Side-chain swaps in an antibody Fv against a SirA family protein

The Fv covers a stretch of beta sheet on a SirA family protein from Alphaproteobacteria, along with an acidic hairpin turn and part of a nearby helix. The surface mixes hydrophobic side chains, charges and exposed backbone.

Target sequence: MAPDEEQFLDATSLKCPLPVLKAKKTLKMMQEGKTLRVISTDPGSVRDFTHFCETTGNKLIEAVEGDGIFTFRICKGVGV

Starting Fv: VH: QVQLQQPGAELVKPGTSMKLSCKASGYGYRLLNLHWVKQRPGQGLEWIGMILPIVGKTKYNENFKSKATLTVDKSSSTAYMQFSSLTSEDSAVYYCVRLVGFLLKKNEYDYYWGQGTTLTVSS VL: DIVLTQSPASLAVSLGQRATISCRASESVSYGGFPRLHWYQQKPGQPPKLLIFRSSEPLSGIPVRFSGSGSRTDFTLTINPVEADDVATYYCHQHNLFTSTFGSGTKLEIK

A model of the two together, with the target as the first chain:
Amino acid sequence: MAPDEEQFLDATSLKCPLPVLKAKKTLKMMQEGKTLRVISTDPGSVRDFTHFCETTGNKLIEAVEGDGIFTFRICKGVGV
Amino acid sequence: QVQLQQPGAELVKPGTSMKLSCKASGYGYRLLNLHWVKQRPGQGLEWIGMILPIVGKTKYNENFKSKATLTVDKSSSTAYMQFSSLTSEDSAVYYCVRLVGFLLKKNEYDYYWGQGTTLTVSS
Amino acid sequence: DIVLTQSPASLAVSLGQRATISCRASESVSYGGFPRLHWYQQKPGQPPKLLIFRSSEPLSGIPVRFSGSGSRTDFTLTINPVEADDVATYYCHQHNLFTSTFGSGTKLEIK
């Protein structure tokens, strides 16, 4: 399925907690059910995004690491 | 499942320029750090460079900076490597590659190698 | 750029014996707490196949006779015992934030 309406956040120069804070700001403006893709190079972002999604009700539908490049795909939760 | 589709063979004359394609099928946007690798007959693997398709960010092996240009067409999920002025030294198999990645939620890894394009540059 | 020096260039080993392949990095390949050094096997006419990721973690389905070890700059792939199906060229590989390097390869033969 092509994510032609997917929002994107390049956080590759940011350290925790900035990737999550910027993702939170972006998700706030998004429609329910739309997805946000985040790219980070900070390993701490794995824990941060996992916790963020668990506590806010946004769904972490994909998390991938490719030798120091971390990619997250987050679905804006219902009623969030 | 993600697949990287490359033409099997290309035959070209010296001095021309050309573009090798690598089409991602299936779950294409998972190809966030796509690499190109050269292998001459009977020789080892040479990393050419990488592109991060969603932002178009590239990095090149110094030996290939003047030879190759990496691009992506996001609408068709196709990556390209364009050669400047081909010589017989460029005859090789060229792979487009998703080098090893780790699927953090599943505690699994992924990697994908195209079948490779055999490029023959002949006078 | 990180240079990977692989040795030996070729290795002949009797069936049932141990093969040891070295990979030395010009600087540490660790990032985020993991060594970013991987091992590939390549048989003629095929793309490389990933065996070991992050120095010591075998992929699912890889025979237990393949193992990896090492840290920082010095890494080893061990095949014990060597079987006929192991005739191939082995490459170490590192990827450190947007860049990648392969070792020169070690050709394993049965003697």
């Amino acid at each position: 399925m092509a994510p032609d309406e997917e929002q994107f956040l390049d956080a590759t120069s940011l350290k925790c907690p900035l990737p999550v804070l910027k993702a939170k700001k972006t998700l706030k403006m998004m429609q329910e059910g739309k997805t946000l893709r985040v790219i980070s190079t900070d390993p701490g972002s794995v824990r941060d995004f996992t916790h963020f999604c668990e506590t806010t009700g946004n769904k972490l539908i994909e998390a991938v690491e490719g030798d120091g490049i971390f990619t997250f795909r987050i679905c804006k939760g219902v009623g969030v | 499942q993600v697949q990287l589709q490359q033409p099997g063979a290309e035959l070209v004359k010296p001095g021309t320029s050309m573009k090798l394609s690598c089409k991602a099928s299936g779950y294409g946007y998972r190809l966030l750090n796509l690499h190109w690798v050269k292998q001459r007959p009977g020789q080892g693997l040479e990393w050419i460079g990488m592109i991060l398709p969603i932002v178009g960010k590239t990095k090149y092996n110094e030996n290939f900076k003047s030879k190759a240009t990496l691009t992506v067409d996001k609408s068709s999920s196709t990556a390209y490597m364009q050669f400047s002025s081909l010589t017989s030294e460029d005859s090789a198999v060229y792979y487009c590659v998703r080098l090893v990645g780790f699927l953090l939620k599943k505690n699994e890894y992924d990697y994908y190698w195209g079948q490779g394009t055999t490029l023959t540059v002949s006078s | 750029d990180i240079v990977l020096t692989q040795s030996p260039a070729s290795l002949a080993v009797s069936l049932g014996q141990r093969a040891t392949i070295s990979c030395r990095a010009s600087e540490s390949v660790s990032y985020g707490g993991f060594p970013r050094l991987h091992w590939y096997q390549q048989k003629p006419g095929q793309p490389p196949k990933l065996l070991i990721f992050r120095s010591s973690e075998p992929l699912s389905g890889i025979p237990v006779r393949f193992s990896g070890s090492g840290s920082r700059t010095d890494f080893t792939l061990t095949i014990n015992p060597v079987e006929a199906d192991d005739v191939a060229t082995y490459y170490c590989h590192q990827h450190n934030l947007f860049t990648s390097t392969f070792g020169s390869g070690t050709k394993l033969e049965i003697k």

Numbering is sequential along each chain. At the start, heavy-chain CDR-H3 lies along the target strand from Leu60 to Glu65, CDR-H2 covers target Phe8 and Ile39, and the light chain surrounds the turn at target Asp67. All structures and binding outcomes here are computed, not measured. Each step modifies the baseline, meaning the best design so far.

Step 1. With light-chain H95S, predicted affinity improves over the starting design. Serine keeps the hydrogen bond to target Asp67 without the histidine ring pressing against it, and heavy-chain His35 now bonds to Asp67 too. The smaller donor plausibly lets the carboxylate settle between the chains. This swap enters the baseline.

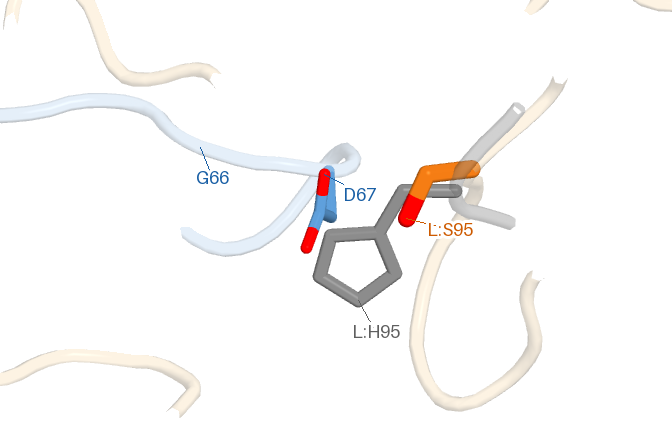
Light-chain H95S beside target Gly66 and Asp67, with the old side chain gray, the new one orange and target residues blue. Dashes in these pictures mark polar contacts in a single prediction; a bond that most other predictions lack is treated as absent in the text.

Step 2. With heavy-chain Y29F and light-chain R36Y + L97I, the modelled grip loosens. Light-chain Tyr36 replaces the salt bridge to target Glu65 with a hydrogen bond and packing. Light-chain Ile97 still meets target Thr41 but loses Gly68 and the backbone bond to Asp67. Either change could matter more than heavy-chain position 29, which hardly reaches the target.

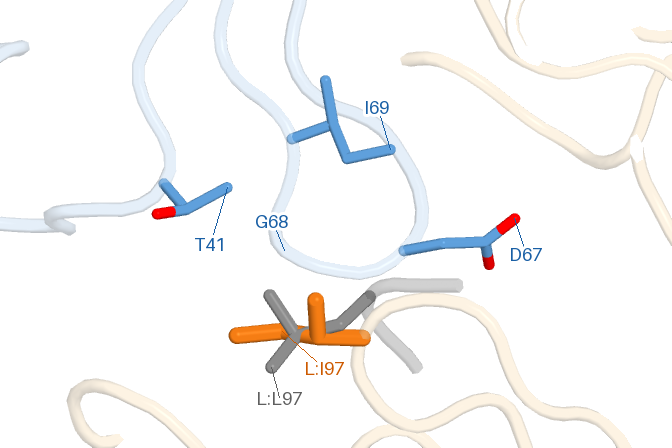
Light-chain L97I near target Thr41, Asp67, Gly68 and Ile69.

Step 3. The variant with heavy-chain L103N and light-chain R36I + S95G is predicted to associate less readily than the baseline. Heavy-chain Asn103 still rests on target Val64, but the light chain forfeits the Glu65 salt bridge and the serine's bond to Asp67. Although light-chain His38 replaces heavy-chain His35 as an Asp67 partner, these target acids appear less well served.

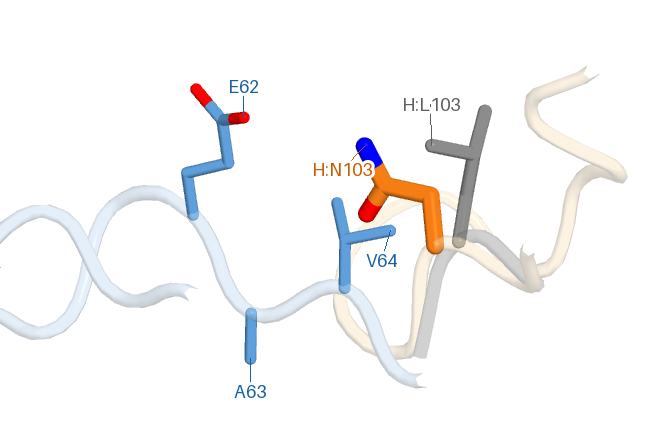
Heavy-chain L103N beside target Glu62, Ala63 and Val64.

Step 4. Heavy-chain N33Y + H35D with light-chain R36L makes the predicted binding far inferior to the baseline. Both heavy-chain positions stop hydrogen bonding to target Asp67, and light-chain Leu36 cannot pair with target Glu65. Stripping donors from an acidic patch while adding another acid nearby probably outweighs the tyrosine's new contact with target Ile69.

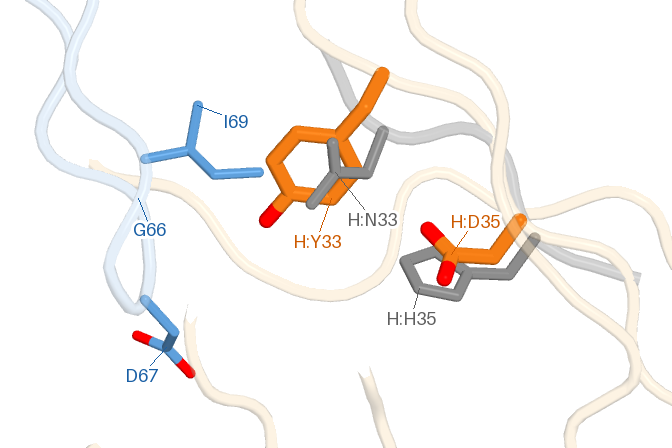
Heavy-chain N33Y + H35D near target Gly66, Asp67 and Ile69.

Step 5. The form carrying heavy-chain Y27R + V55L and light-chain S95Y + F98L is expected to grip much less tightly. Heavy-chain position 27 loses its hydrogen bond to target Glu62, and light-chain Tyr95 merely leans on target Asp67. Heavy-chain Leu55 moves from target Phe8 to Ile39, while light-chain Leu98 retains target Ile69. The lost polar bonds are reasonable suspects, though neither is isolated.

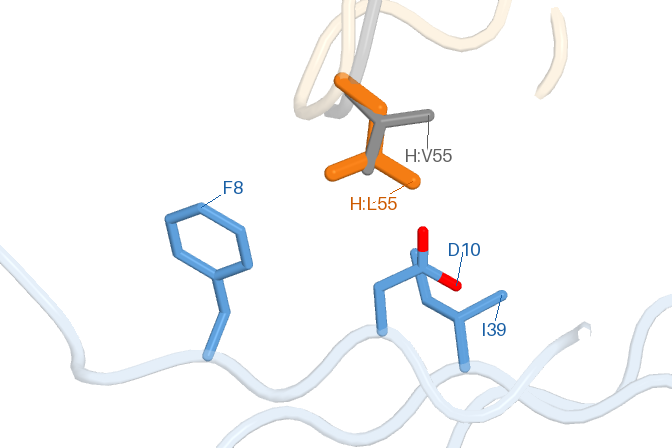
Heavy-chain V55L with target Phe8, Asp10 and Ile39.

Step 6. Heavy-chain N33P leaves computed binding about the same. Proline gives up the hydrogen bond to target Asp67 and sits against Gly66 and Ile69. The pose shifts, bringing heavy-chain Leu52 onto target Ile69 and taking heavy-chain Val55 off target Phe8. Gains and losses seem to cancel, and the baseline keeps its asparagine.

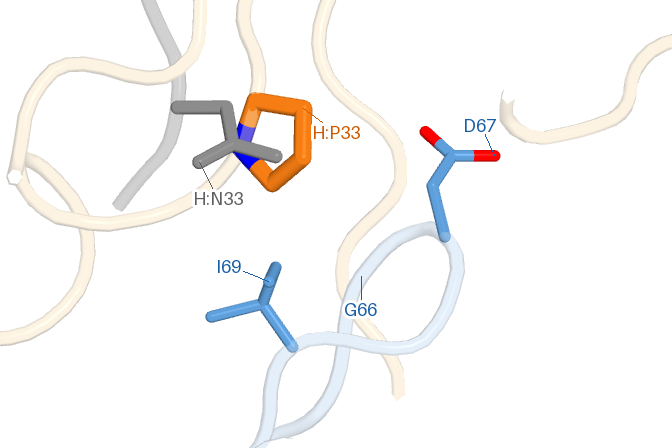
Heavy-chain N33P at target Gly66, Asp67 and Ile69.

Step 7. For heavy-chain G101N + L104E with light-chain S95F, predicted affinity falls. Heavy-chain Leu104 nestles among target Val46, Ala63, Val64 and Glu65 and bonds to the Ala63 backbone, whereas glutamate holds none of these in a shifted pose. Light-chain Phe95 cannot hydrogen bond to target Asp67. New bonds from heavy-chain Asn101 to target Glu65 apparently fail to compensate.

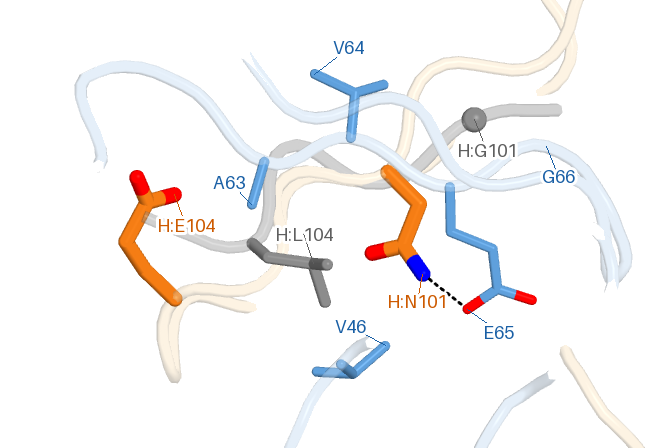
Heavy-chain G101N + L104E with target Val46 and Ala63 through Gly66.

Step 8. With heavy-chain K57Y + V100H and light-chain L97M, the computed grip weakens. Heavy-chain position 57 loses its hydrogen bond to target Thr12, and position 100 remains peripheral. Light-chain Met97 keeps the backbone bond to target Asp67 but trades Gly68 for Ile69, which light-chain Phe98 leaves. The methionine may simply be displacing its neighbour.

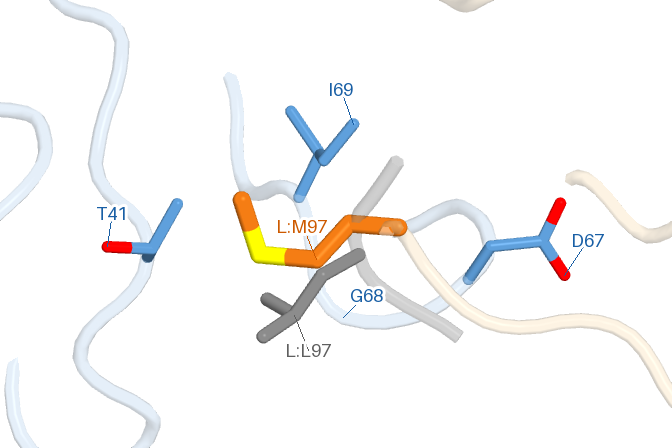
Light-chain L97M among target Thr41, Asp67, Gly68 and Ile69.

Step 9. The heavy-chain R30N + L52Y + L104E variant is expected to associate less readily. The salt bridge to target Glu62 disappears, heavy-chain Tyr52 contacts target Ile69 instead of Ile39, and heavy-chain Glu104 retains only packing on target Ala63. The pose shifts again, consistent with a carboxylate being ill suited to the leucine's hydrophobic site.

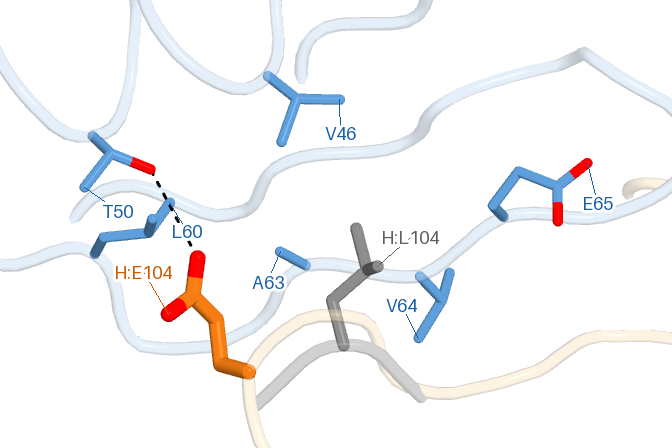
Heavy-chain L104E near target Val46, Thr50, Leu60 and Ala63 through Glu65.

Step 10. Heavy-chain N33L + K57N + L104V with light-chain S95N is predicted to be inferior to the baseline. Heavy-chain Val104 preserves the backbone bond to target Ala63 but no longer reaches Val46, suggesting that length matters. The other heavy-chain swaps remove hydrogen bonds to target Asp67 and Thr12. Light-chain Asn95 still bonds to Asp67, although light-chain Leu97 loses its backbone bond there.

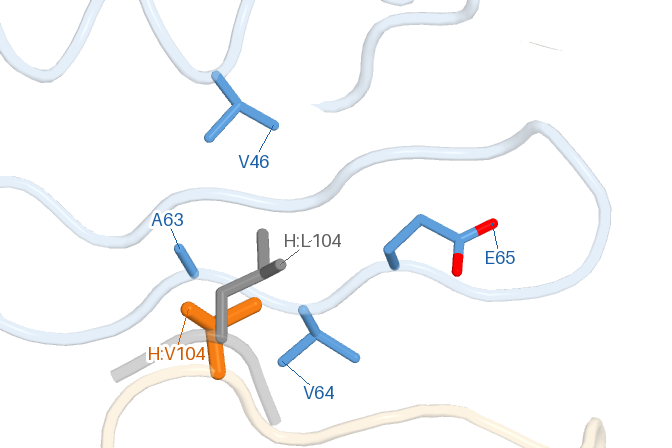
Heavy-chain L104V facing target Val46, Ala63, Val64 and Glu65.

Step 11. The light-chain R36D form grips about as tightly in the prediction. Its pose is different, however: where arginine pairs with target Glu65, aspartate pairs with target Arg73. The tie therefore says little about whether the original pose tolerates an acid here. The baseline keeps arginine.

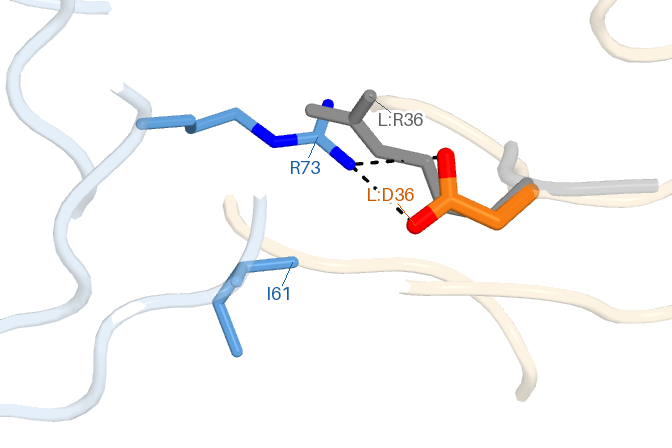
Light-chain R36D near target Ile61 and Arg73, with the old binder overlaid on the new pose.

Step 12. Heavy-chain L104P with light-chain Y31I + R36S sharply reduces modelled binding. Proline lacks a backbone NH, which may explain the lost pairing with target Ala63, and the leucine's packing goes too. Adjacent heavy-chain Lys105 releases target Leu60 through Glu62. Both swapped light-chain positions also disengage, so the damage is spread over both chains.

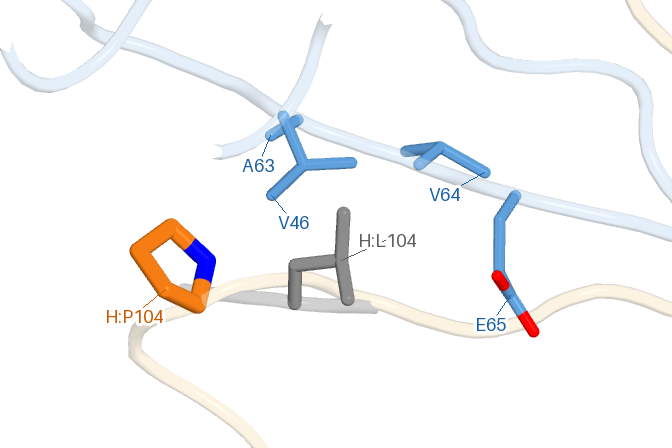
Heavy-chain L104P with target Val46, Ala63, Val64 and Glu65.

Step 13. With heavy-chain L31N + N33P + V100E + G101V, predicted affinity rises. Heavy-chain Asn31 reaches target Ile39 where leucine has no lasting contact, and the proline again trades the Asp67 bond for target Gly66 and Ile69. Previously marginal heavy-chain positions engage: Glu100 lies against target Val64, and Val101 takes over from heavy-chain Phe102 in bonding to the target Glu65 backbone. N33P alone is neutral, so the gain presumably needs one or more of its companions. All four join the baseline.

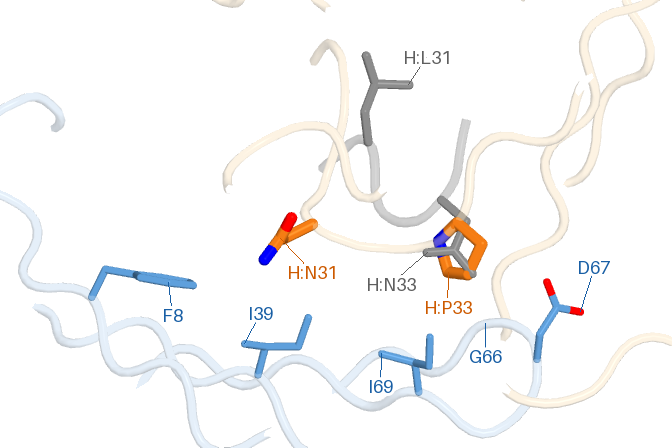
Heavy-chain L31N + N33P with target Phe8, Ile39, Gly66, Asp67 and Ile69.

Step 14. With heavy-chain V101E and light-chain Y31R + G32L + S95T, the predicted grip loosens greatly. Heavy-chain Glu101 keeps the backbone bond but puts its charge beside target Glu65, a likely repulsion. Light-chain Arg31 abandons the tyrosine's contacts with target Thr41, Pro43 and Gly68, though light-chain Leu32 picks up Pro43. Despite its hydroxyl, light-chain Thr95 makes no hydrogen bond to target Asp67.

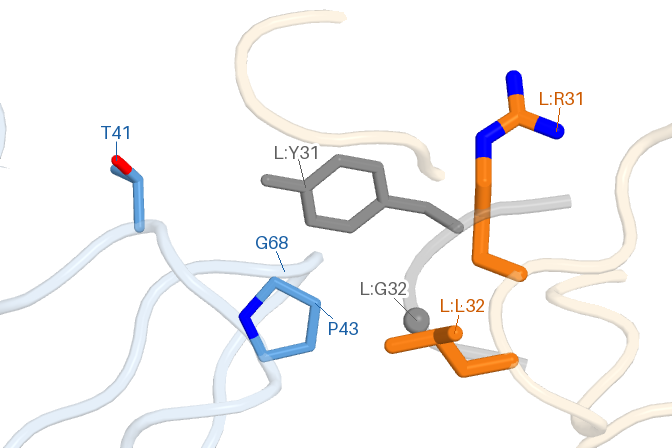
Light-chain Y31R + G32L near target Thr41, Pro43 and Gly68.

Step 15. The variant with heavy-chain R30M + N31L and light-chain L97E is computed to associate less readily. Heavy-chain Met30 loses the arginine's hold on target Glu62 and Val64, while heavy-chain Leu31 moves from target Ile39 to Arg37 and Thr71. Light-chain Glu97 adds packing on target Gly68 and Ile69, but an acid so near Asp67 may cost more than that earns.

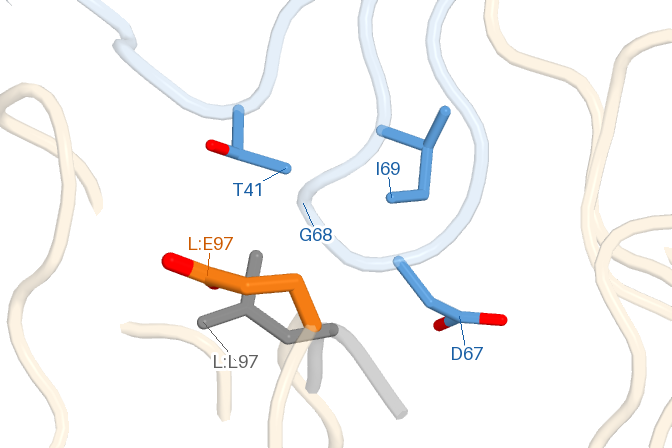
Light-chain L97E beside target Thr41, Asp67, Gly68 and Ile69.

Step 16. Heavy-chain R30L + L32V + P53T + K105G is predicted to be on par with the baseline. The salt bridge to target Glu62 goes, and heavy-chain Val32 touches only target Gly66 where leucine spans the hairpin. Heavy-chain Asn31 may compensate through new hydrogen bonds to target Arg37 and Glu62. Heavy-chain positions 53 and 105 lack stable contacts before and after. The baseline is unchanged.

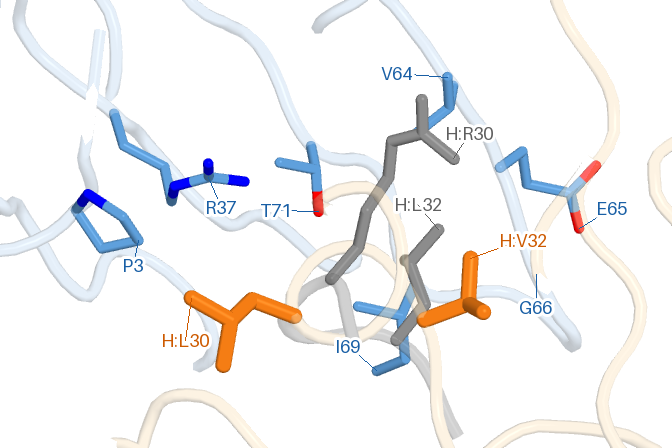
Heavy-chain R30L + L32V with target Pro3, Arg37, Val64 through Gly66, Ile69 and Thr71.

Step 17. The form with heavy-chain E100S + F102R and light-chain R54Y is expected to grip less tightly. Both heavy-chain positions lose their packing on target Val64, and heavy-chain Arg30 lets go of target Glu62 and Val64. Light-chain Tyr54 gains a hydrogen bond to target Glu65, seemingly too little to offset the thinner cover along the strand.

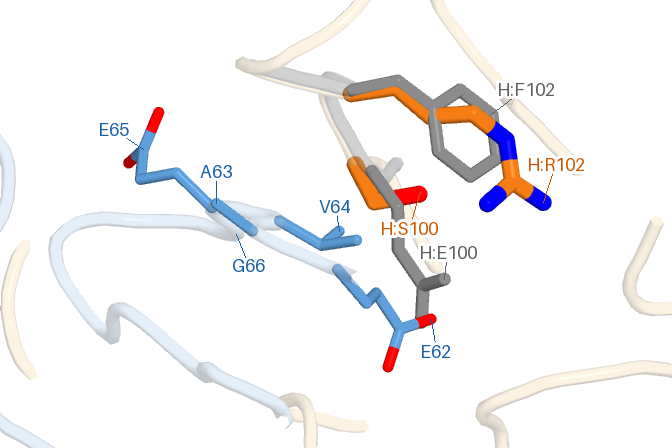
Heavy-chain E100S + F102R along target Glu62 through Gly66.

Step 18. Heavy-chain R30L + L32V with light-chain Y31F boosts predicted binding. As in step 16, the arginine's salt bridge and the leucine's broad packing disappear, while heavy-chain Asn31 bonds to target Arg37 and Glu62. Light-chain Phe31 loses the tyrosine's bond to target Thr41 and its packing on Pro43 and Gly68. The contacts do not explain why this combination gains where step 16 ties. All three swaps are kept.

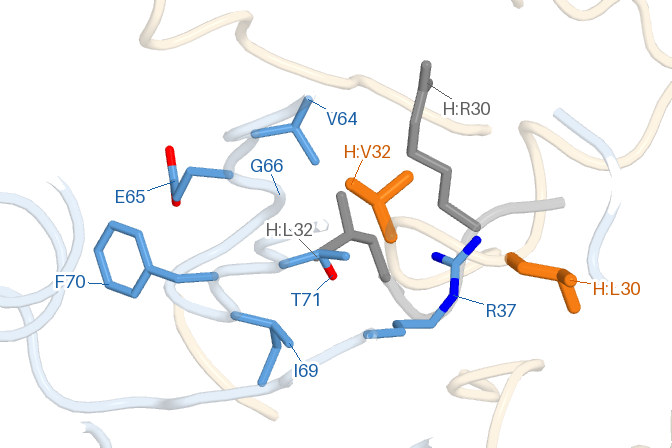
Heavy-chain R30L + L32V near target Arg37, Val64 through Gly66 and Ile69 through Thr71.

The step 18 design is the best overall, with a confidently modelled interface and far better predicted binding than the start. It carries heavy-chain R30L + L31N + L32V + N33P + V100E + G101V and light-chain Y31F + H95S.

Final Fv: VH: QVQLQQPGAELVKPGTSMKLSCKASGYGYLNVPLHWVKQRPGQGLEWIGMILPIVGKTKYNENFKSKATLTVDKSSSTAYMQFSSLTSEDSAVYYCVRLEVFLLKKNEYDYYWGQGTTLTVSS VL: DIVLTQSPASLAVSLGQRATISCRASESVSFGGFPRLHWYQQKPGQPPKLLIFRSSEPLSGIPVRFSGSGSRTDFTLTINPVEADDVATYYCHQSNLFTSTFGSGTKLEIK

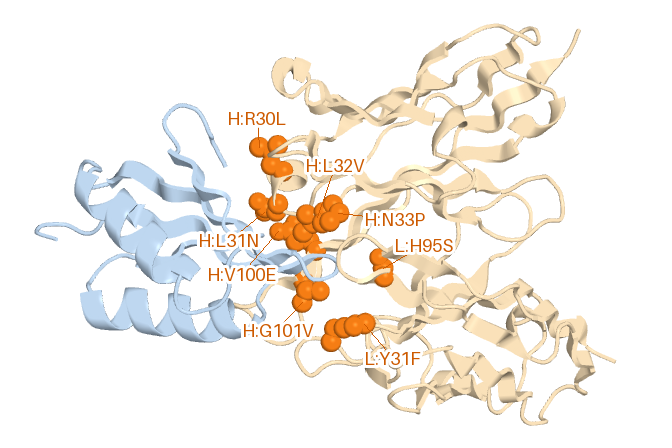
The final complex, with the target pale blue, the binder pale orange and side chains that differ from the start as orange spheres.

So what does this target want? Along its exposed strand, the predictions favor backbone pairing supported by hydrophobic side chains. Heavy-chain Val101 and Leu103 bond to target Glu65 and Ala63, and heavy-chain Phe102 covers target Val64. Heavy-chain Leu103 now fills the site by target Val46 first held by heavy-chain Leu104, which has moved toward target Leu60.

At the acidic turn, they favor compact donors for target Asp67, namely light-chain Ser95 and heavy-chain His35, backed by the main chain of light-chain Leu97. Light-chain Arg36 and Arg54 supply positive charge for target Glu65. Across the sheet, polar heavy-chain Asn31 links target Arg37 and Glu62, compact heavy-chain Val32 and Pro33 fit against target Gly66, and aliphatic heavy-chain Leu52, Ile54 and Val55 cover target Ile69, Ile39 and Phe8.

The predictions argue against replacing light-chain Ser95, stripping several partners from the target's acids at once, or putting glutamate, valine or proline at heavy-chain position 104, although these warnings all come from combined swaps. Added acids call for caution too, with room for exceptions: heavy-chain Glu100 sits near target Glu62 in the best design.